The binder covers a mostly helical surface of its target, a nuclear transport factor 2 family protein from Actinomycetota. Hydrophobic methionine and leucine side chains sit there among polar and charged ones, with loops at the edges. Every structure here is a computed model, and computation, not experiment, also decides whether a change strengthens, weakens or maintains binding.

Target sequence: MAHPNEEVARSATEALSKGDMEGFLSHHTEDTVVHFPGRGPLAGDYKGRDGVAQMFQKQMTMLDAPPRIETHDILANDDHAVVLNNVSASRKGKTLDQQQVVVLHIKGGKIAEVWLQFSDQQAMDEMASS

Starting binder, a nanobody: DVQLVESGGGLVQPGGSLRLSCAASESIFKGKFMAWYRQGPGEQRELVAVINSRGGTNYADSVKGRFTISRDNAKNMVYLLMSNLRPEDTAVYYCNRLMGGPWGQGTQVTVSS

Predicted starting complex, target first:
């Protein structure tokens, strides 16, 4: 039987894959924060549901096509979920394949804070700055 | 079943302006992030502008400062105001959800030099 917080992470991922951005955002608390790592143009803290929307929109304007994301596993306990992804993204004809870890802090069945981590942050920063 | 109808394209001189319109079915439009894409001759379709359901916008670097995306949620309409047009803006322009879906016929924009 899957942990309830695994189900929160899975439901958010499913909403995003359908292009249901309002559904995706609704899985977050109103004061949620997403931490995008690194030193590139996407790096920073995105506050609130509007900040999360902004982060996603900005990322999409920088890529040649929506990234391919394959979820390998979702792990969860009473406070957190961790989504393990394989990600393929292309910008200006160059493709970067790497691993991504998404750490979710979950409060009351909603995502309150998110840390994105990438296996090759330097390559990510270089692609985003090119 | 026609779900997206783009209009407003045409032939314009460099430096000119055009306003594109997109009528979308409610199922494609309501609650979704909407976007304009374009496809030039021999090129892949590229995202040029996006607008979320609450009006927040982002633009590709190539059009930032020259194009303005807007929406009318009551009418299920998306618009793209293009100004200071350049020959490299020549393309078929398409609207859709940000994550894609069925494509309409698009509307041709040609900037003659």
């Amino acid at each position: 039987m899957a942990h309830p917080n695994e189900e929160v992470a899975r439901s958010a991922t499913e909403a995003l894959s359908k292009g249901d951005m309002e559904g995706f955002l609704s899985h977050h608390t109103e004061d949620t924060v997403v931490h995008f790592p690194g030193r590139g143009p996407l790096a920073g803290d995105y506050k609130g549901r509007d900040g999360v929307a902004q982060m996603f929109q900005k990322q999409m304007t920088m890529l040649d096509a929506p990234p391919r994301i394959e979820t390998h596993d979702i792990l969860a306990n009473d406070d957190h979920a961790v989504v393990l992804n394989n990600v393929s993204a292309s910008r200006k004809g160059k493709t970067l394949d790497q691993q991504q870890v998404v750490v979710l802090h979950i409060k009351g069945g909603k995502i309150a804070e998110v840390w994105l981590q990438f296996s090759d942050q330097q390559a990510m920063d270089e692609m985003a700055s090119s | 079943d026609v779900q997206l109808v783009e209009s407003g394209g045409g032939l314009v001189q460099p430096g000119g302006s055009l306003r594109l319109s997109c009528a979308a079915s409610e199922s494609i439009f309501k609650g979704k992030f909407m976007a304009w894409y374009r496809q030039g001759p021999g090129e892949q379709r590229e995202l040029v502008a996006v607008i979320n359901s609450r009006g927040g916008t982002n633009y590709a670097d190539s059009v930032k400062g020259r194009f303005t995306i807007s929406r009318d949620n009551a009418k299920n309409m998306v618009y793209l105001l293009m100004s200071n047009l350049r020959p490299e803006d020549t393309a078929v322009y398409y609207c859709n959800r940000l994550m894609g879906g069925p494509w309409g016929q698009g509307t041709q924009v040609t900037v003659s030099s």

Numbering runs sequentially along each chain, not by an antibody scheme. Each mutant is made from and compared with the parent, the best design so far.

## Mutant 1

N52S in CDR2, with L98F and M99L in CDR3, is expected to hurt binding greatly. The parent's Asn52 hydrogen-bonds to target Gln57, while its Leu98 and Met99 rest against target Met60. Serine may be too short to keep that bond, but the mutant has no reliable bound model to check.

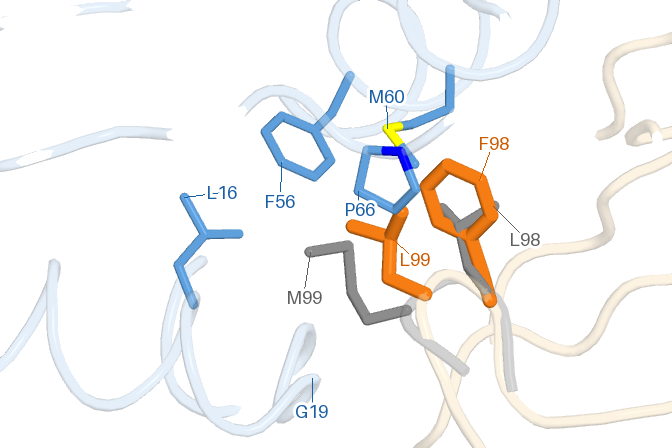
M99L and L98F, overlaid on the parent's pose near target Gly19, Met60 and Pro66, with old side chains gray, new ones orange and target residues blue. In every panel, a dashed line is a polar contact in that particular model; the text goes by what most predictions agree on, which may be fewer bonds.

## Mutant 2

F33Y in CDR1, with S53G and Y59F in CDR2, is also expected to hurt badly. No convincing complex forms. Tyrosine adds a hydroxyl to a ring that lies against target Met21, Leu25, Ala53 and Gln57, and glycine removes the hydroxyl that bonds to target Glu22. Binder Tyr59 only grazes the target.

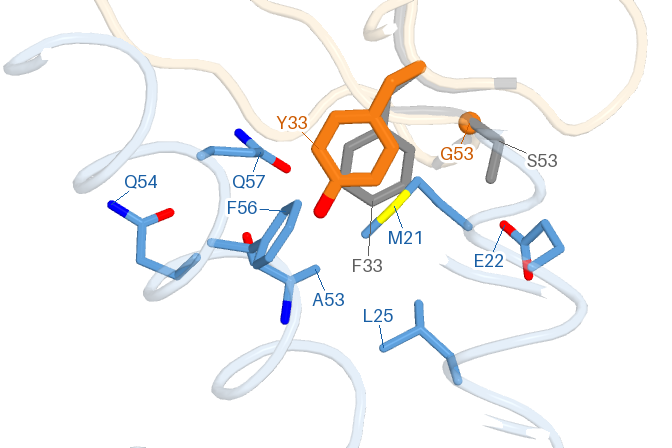
F33Y and S53G, overlaid on the parent's pose near target Met21, Glu22 and Gln57.

## Mutant 3

Three CDR2 edits, V50S, S53Y and R54L, are expected to help greatly. Binder Ser50 hydrogen-bonds to target Gln57, which valine could only touch. Binder Tyr53 trades serine's bond to target Glu22 for broad contact with Met21, Glu22 and Leu25. Binder Leu54 gives up arginine's salt bridge to Glu22 and lies against target Arg49 and Asp50.

The pose shifts too. Binder Gly31 gains backbone-to-backbone hydrogen bonds with target Met21 and Glu22, and binder Phe33 reaches target Phe56. Binder Asn58 loses its bond to Gln57, and framework Leu47 leaves Met60. The closer fit plausibly outweighs the losses, though no single edit can be credited. This mutant becomes the parent.

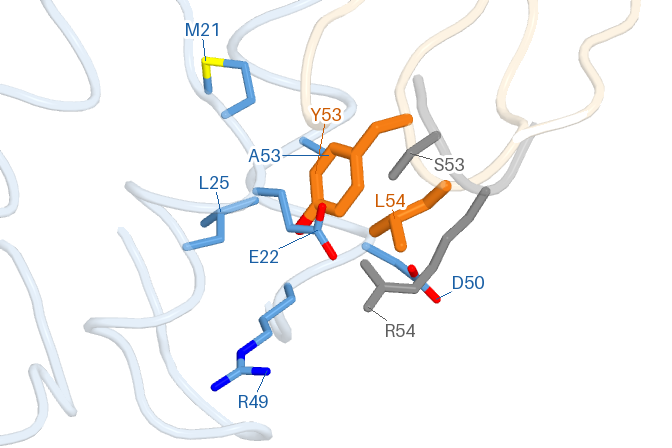
R54L and S53Y beside target Met21, Glu22, Leu25, Arg49 and Asp50.

## Mutant 4

Pairing L54T with L98F is expected to hurt severely. Threonine offers less hydrophobic surface to target Arg49 and Asp50, and a rigid phenyl ring may fit poorly where leucine meets target Gln57, Met60 and Thr61. Both ideas are inferences, since the bound pose is uncertain.

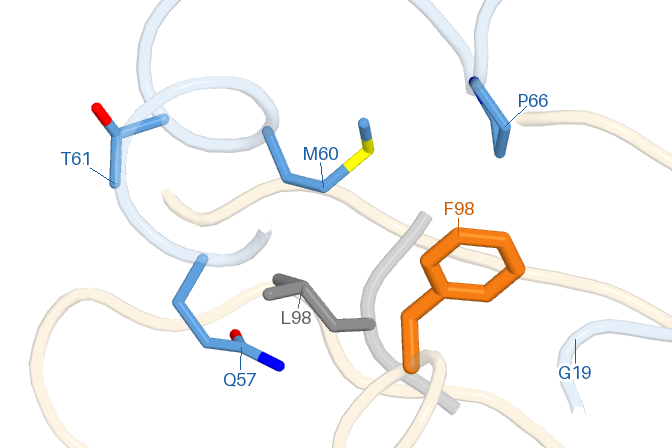
L98F near target Gln57, Met60 and Thr61.

## Mutant 5

K30L and G31D in CDR1, together with N52S, are expected to hurt a great deal. The mutant finds no dependable pose. The parent's Lys30 hardly reaches the target, but its Gly31 lies backbone to backbone with it. Aspartate would bring bulk and negative charge close to target Asp20 and Glu22, while serine again shortens a partner of Gln57.

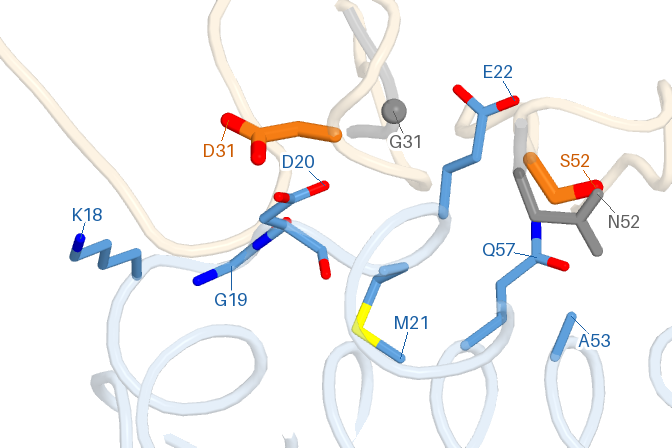
G31D and N52S, overlaid on the parent's pose near target Asp20, Glu22 and Gln57.

## Mutant 6

N52P with the CDR3 edit R97Y is expected to hurt heavily. Proline cannot replace asparagine's hydrogen bond to target Gln57, and it constrains the loop. Binder Arg97 has no lasting target contact, so any part it plays may be indirect. The complex cannot be modelled with confidence.

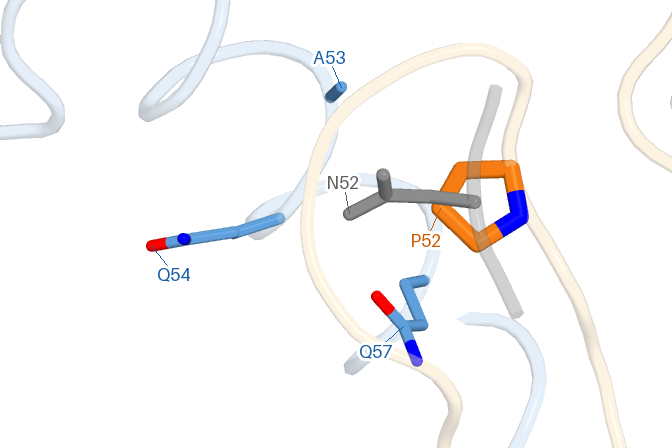
N52P near target Ala53, Gln54 and Gln57.

## Mutant 7

Combining G31R, F33M and N52T is expected to hurt greatly. Arginine may crowd the backbone pairing, and threonine lacks the amide that meets target Gln57. Methionine replaces a flat ring seated among target Met21, Ala53, Phe56, Gln57 and Met60. No trustworthy pose remains to separate these effects.

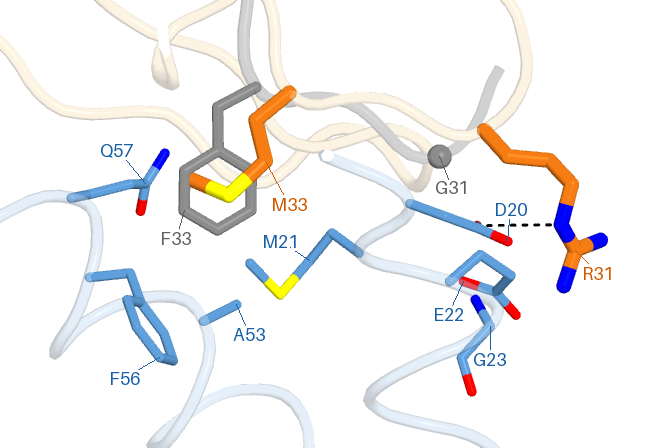
F33M and G31R near target Met21, Glu22 and Phe56.

## Mutant 8

F33S and Y53W together are expected to hurt sharply. The binder's placement becomes unclear. Serine probably leaves a hollow beside target Met21 and Phe56, and tryptophan may be too wide for tyrosine's place against target Glu22 and Leu25.

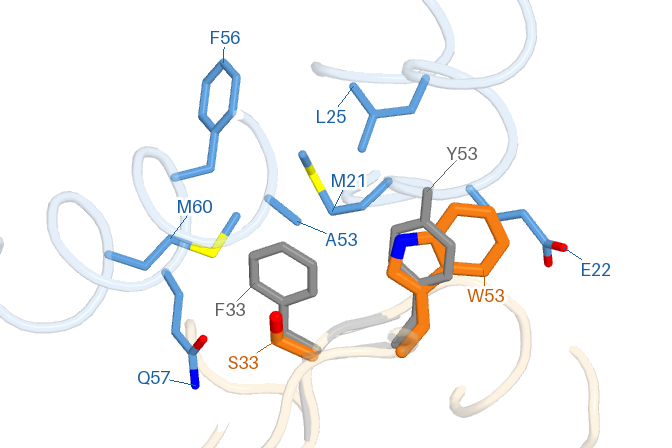
F33S and Y53W, overlaid on the parent's pose near target Met21, Leu25 and Phe56.

## Mutant 9

L54M with L98Q is expected to hurt. Binder Met54 keeps contact with target Asp50 but not Arg49. Binder Gln98 still touches Met60 and bonds to the backbone of Gln57, but leaves Thr61. Elsewhere, binder Ser50 adds a backbone hydrogen bond with Gln57, Phe33 loses target Met60, and Met99 exchanges target Ala65 and Pro66 for Met21. The new hydrogen bonds apparently do not repay the lost hydrophobic packing.

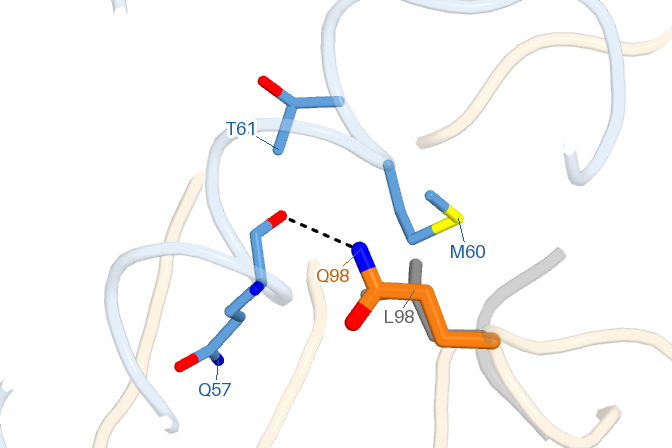
L98Q beside target Gln57, Met60 and Thr61.

## Mutant 10

The CDR2 edits Y53M, G56Q and N58T are expected to hurt as well. Binder Met53 retains target Met21 and Leu25 but loses Glu22. Binder Gln56 keeps glycine's backbone hydrogen bond to target Gln57 and adds contact with Gln54, while binder Thr58 sits closer against Gln57. Losing the tyrosine ring may cost more than these additions return.

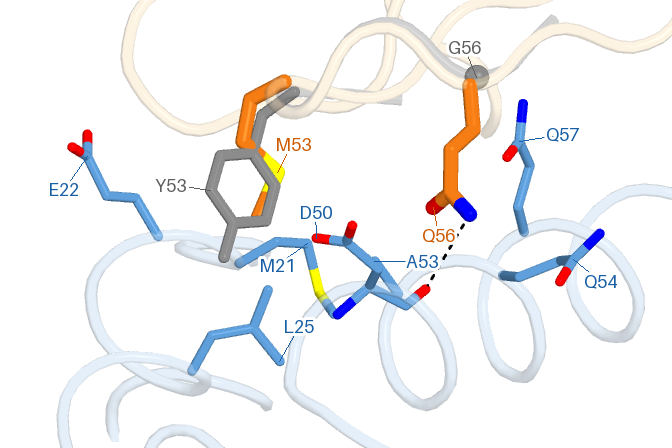
Y53M and G56Q beside target Met21, Glu22, Leu25, Gln54 and Gln57.

## Mutant 11

Two serines, N52S and Y53S, are expected to hurt considerably. No clear binding mode emerges. Shrinking these neighbours probably loosens CDR2 at both target Gln57 and the Met21, Glu22 and Leu25 patch.

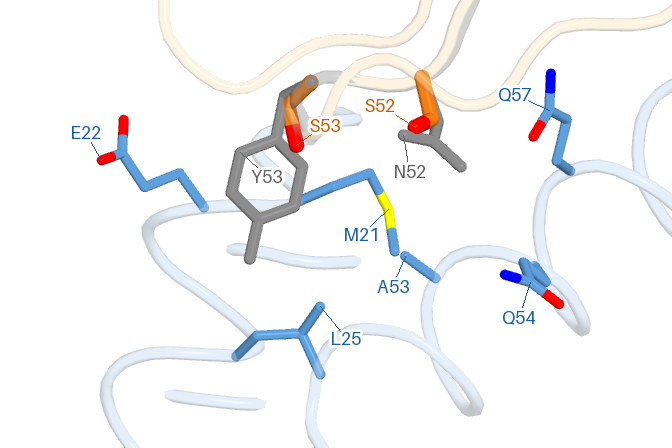
N52S and Y53S, overlaid on the parent's pose near target Met21, Leu25 and Gln57.

## Mutant 12

Rewriting CDR1 with G31D, K32G and F33M is expected to hurt drastically. Binder Lys32 lies along target Gly19 and Asp20, so the edits remove a positive charge and add a negative one beside an acidic stretch. The central phenyl ring goes too, and no credible pose is found.

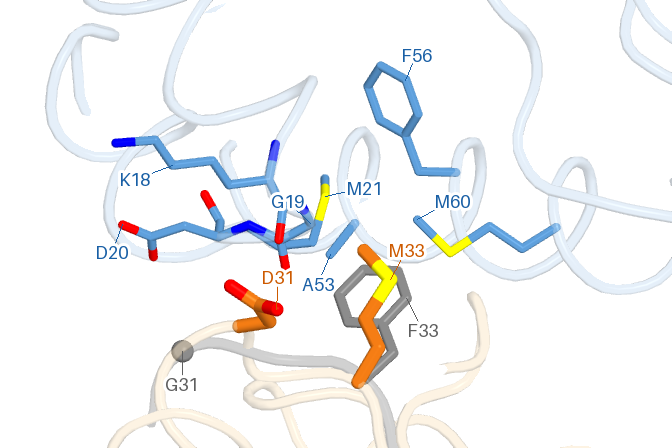
F33M and G31D, overlaid on the parent's pose near target Asp20, Met21 and Phe56.

## Mutant 13

G56T, R97K and L98F are expected to hurt greatly. Binder Thr56 touches target Gln54 and keeps the backbone bond to Gln57. Binder Lys97, like arginine, makes no persistent contact. Binder Phe98 holds only target Met60, losing Gln57 and Thr61. That suggests a poorer fit, but the contacts do not explain so large a drop.

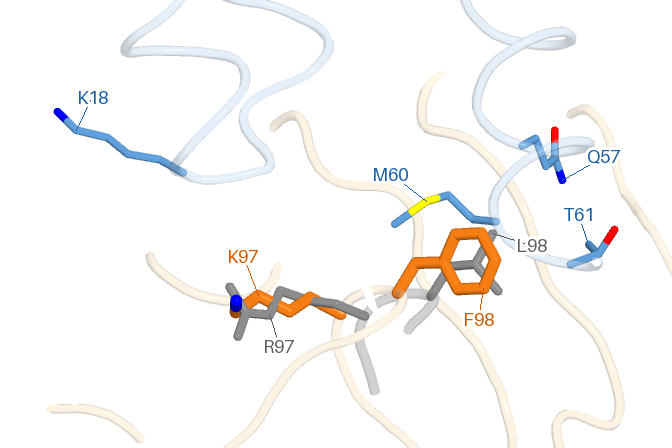
L98F and R97K near target Gln57, Met60 and Thr61.

## Mutant 14

G56Y with M99L is expected to help. Binder Tyr56 preserves the backbone bond to target Gln57 and lies against Gln54. Binder Leu99 meets the same target residues as methionine: Met60, Leu63, Ala65 and Pro66. A broad ring and a less flexible hydrophobic side chain may each fit more snugly. However, glutamine and threonine at binder position 56 also reach Gln54, and M99L also appears in Mutant 1, so the gain can only be assigned to the pair. This mutant becomes the parent.

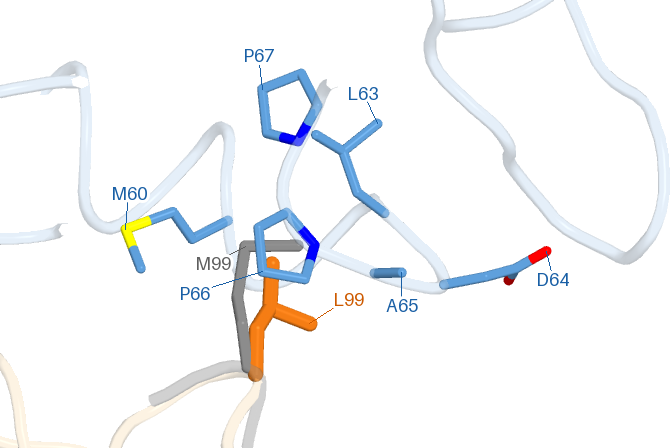
M99L beside target Met60, Leu63, Ala65 and Pro66.

## Mutant 15

G31I, the CDR2 edit I51H and L98Y are expected to hurt severely. Isoleucine may obstruct the close backbone approach to target Met21 and Glu22, and tyrosine again puts a ring at leucine's place against Met60. Binder Ile51 scarcely meets the target, so histidine might instead disturb the nanobody's own packing. The pose is too uncertain to say.

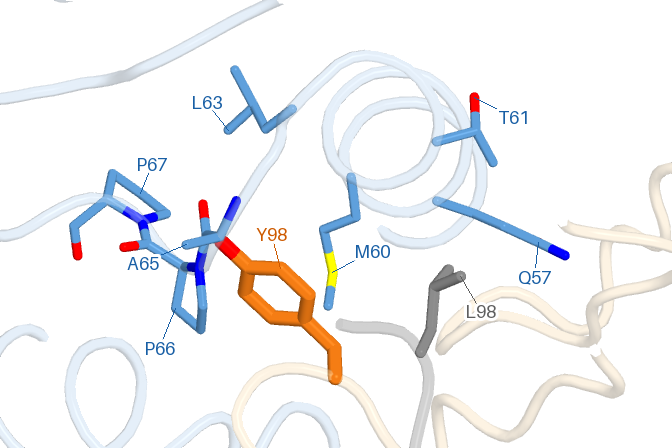
L98Y, overlaid on the parent's pose near target Gln57, Met60 and Thr61.

## The resulting design

Mutant 14 is the best overall, carrying V50S, S53Y, R54L, G56Y and M99L. Its interface is confidently modelled, and it is predicted to bind far better than the start.

Final sequence: DVQLVESGGGLVQPGGSLRLSCAASESIFKGKFMAWYRQGPGEQRELVASINYLGYTNYADSVKGRFTISRDNAKNMVYLLMSNLRPEDTAVYYCNRLLGGPWGQGTQVTVSS

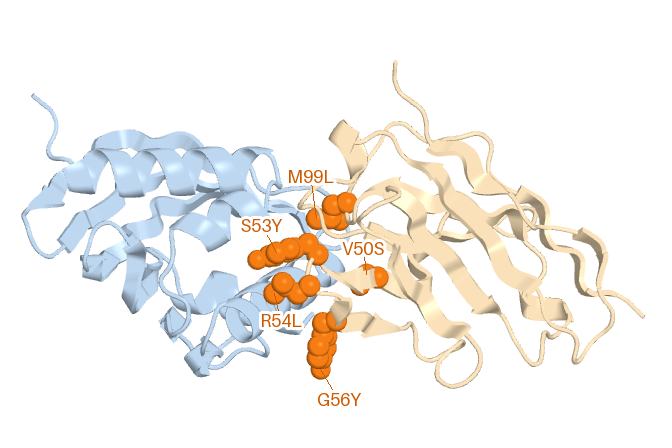
The whole final complex, with the target pale blue, the binder pale orange and side chains that differ from the start as orange spheres.

## What the target wants

Every mutant combines edits, so individual preferences are inferred. Around target Met21, the predictions favor close backbone pairing and aromatic packing: binder Gly31 bonded to Met21 and Glu22, Phe33 reaching from Met21 to Phe56 and Met60, and Tyr53 across Glu22 and Leu25. Binder Lys32 and Leu54 flank this patch, at target Asp20 and Asp50 respectively.

At target Gln57 they favor hydrogen-bond partners: binder Ser50, Asn52 and the backbone of Tyr56, whose side chain covers target Gln54. Around target Met60 they favor aliphatic side chains, with binder Leu98 on Met60, Leu47 on Thr61, and Leu99 extending to Leu63, Ala65 and Pro66.

They disfavor combinations that add a side chain at binder position 31, replace Phe33, Asn52 or Tyr53, or put an aromatic or polar residue at 98. The starting salt bridge to Glu22 appears dispensable when close packing and backbone bonds take its place.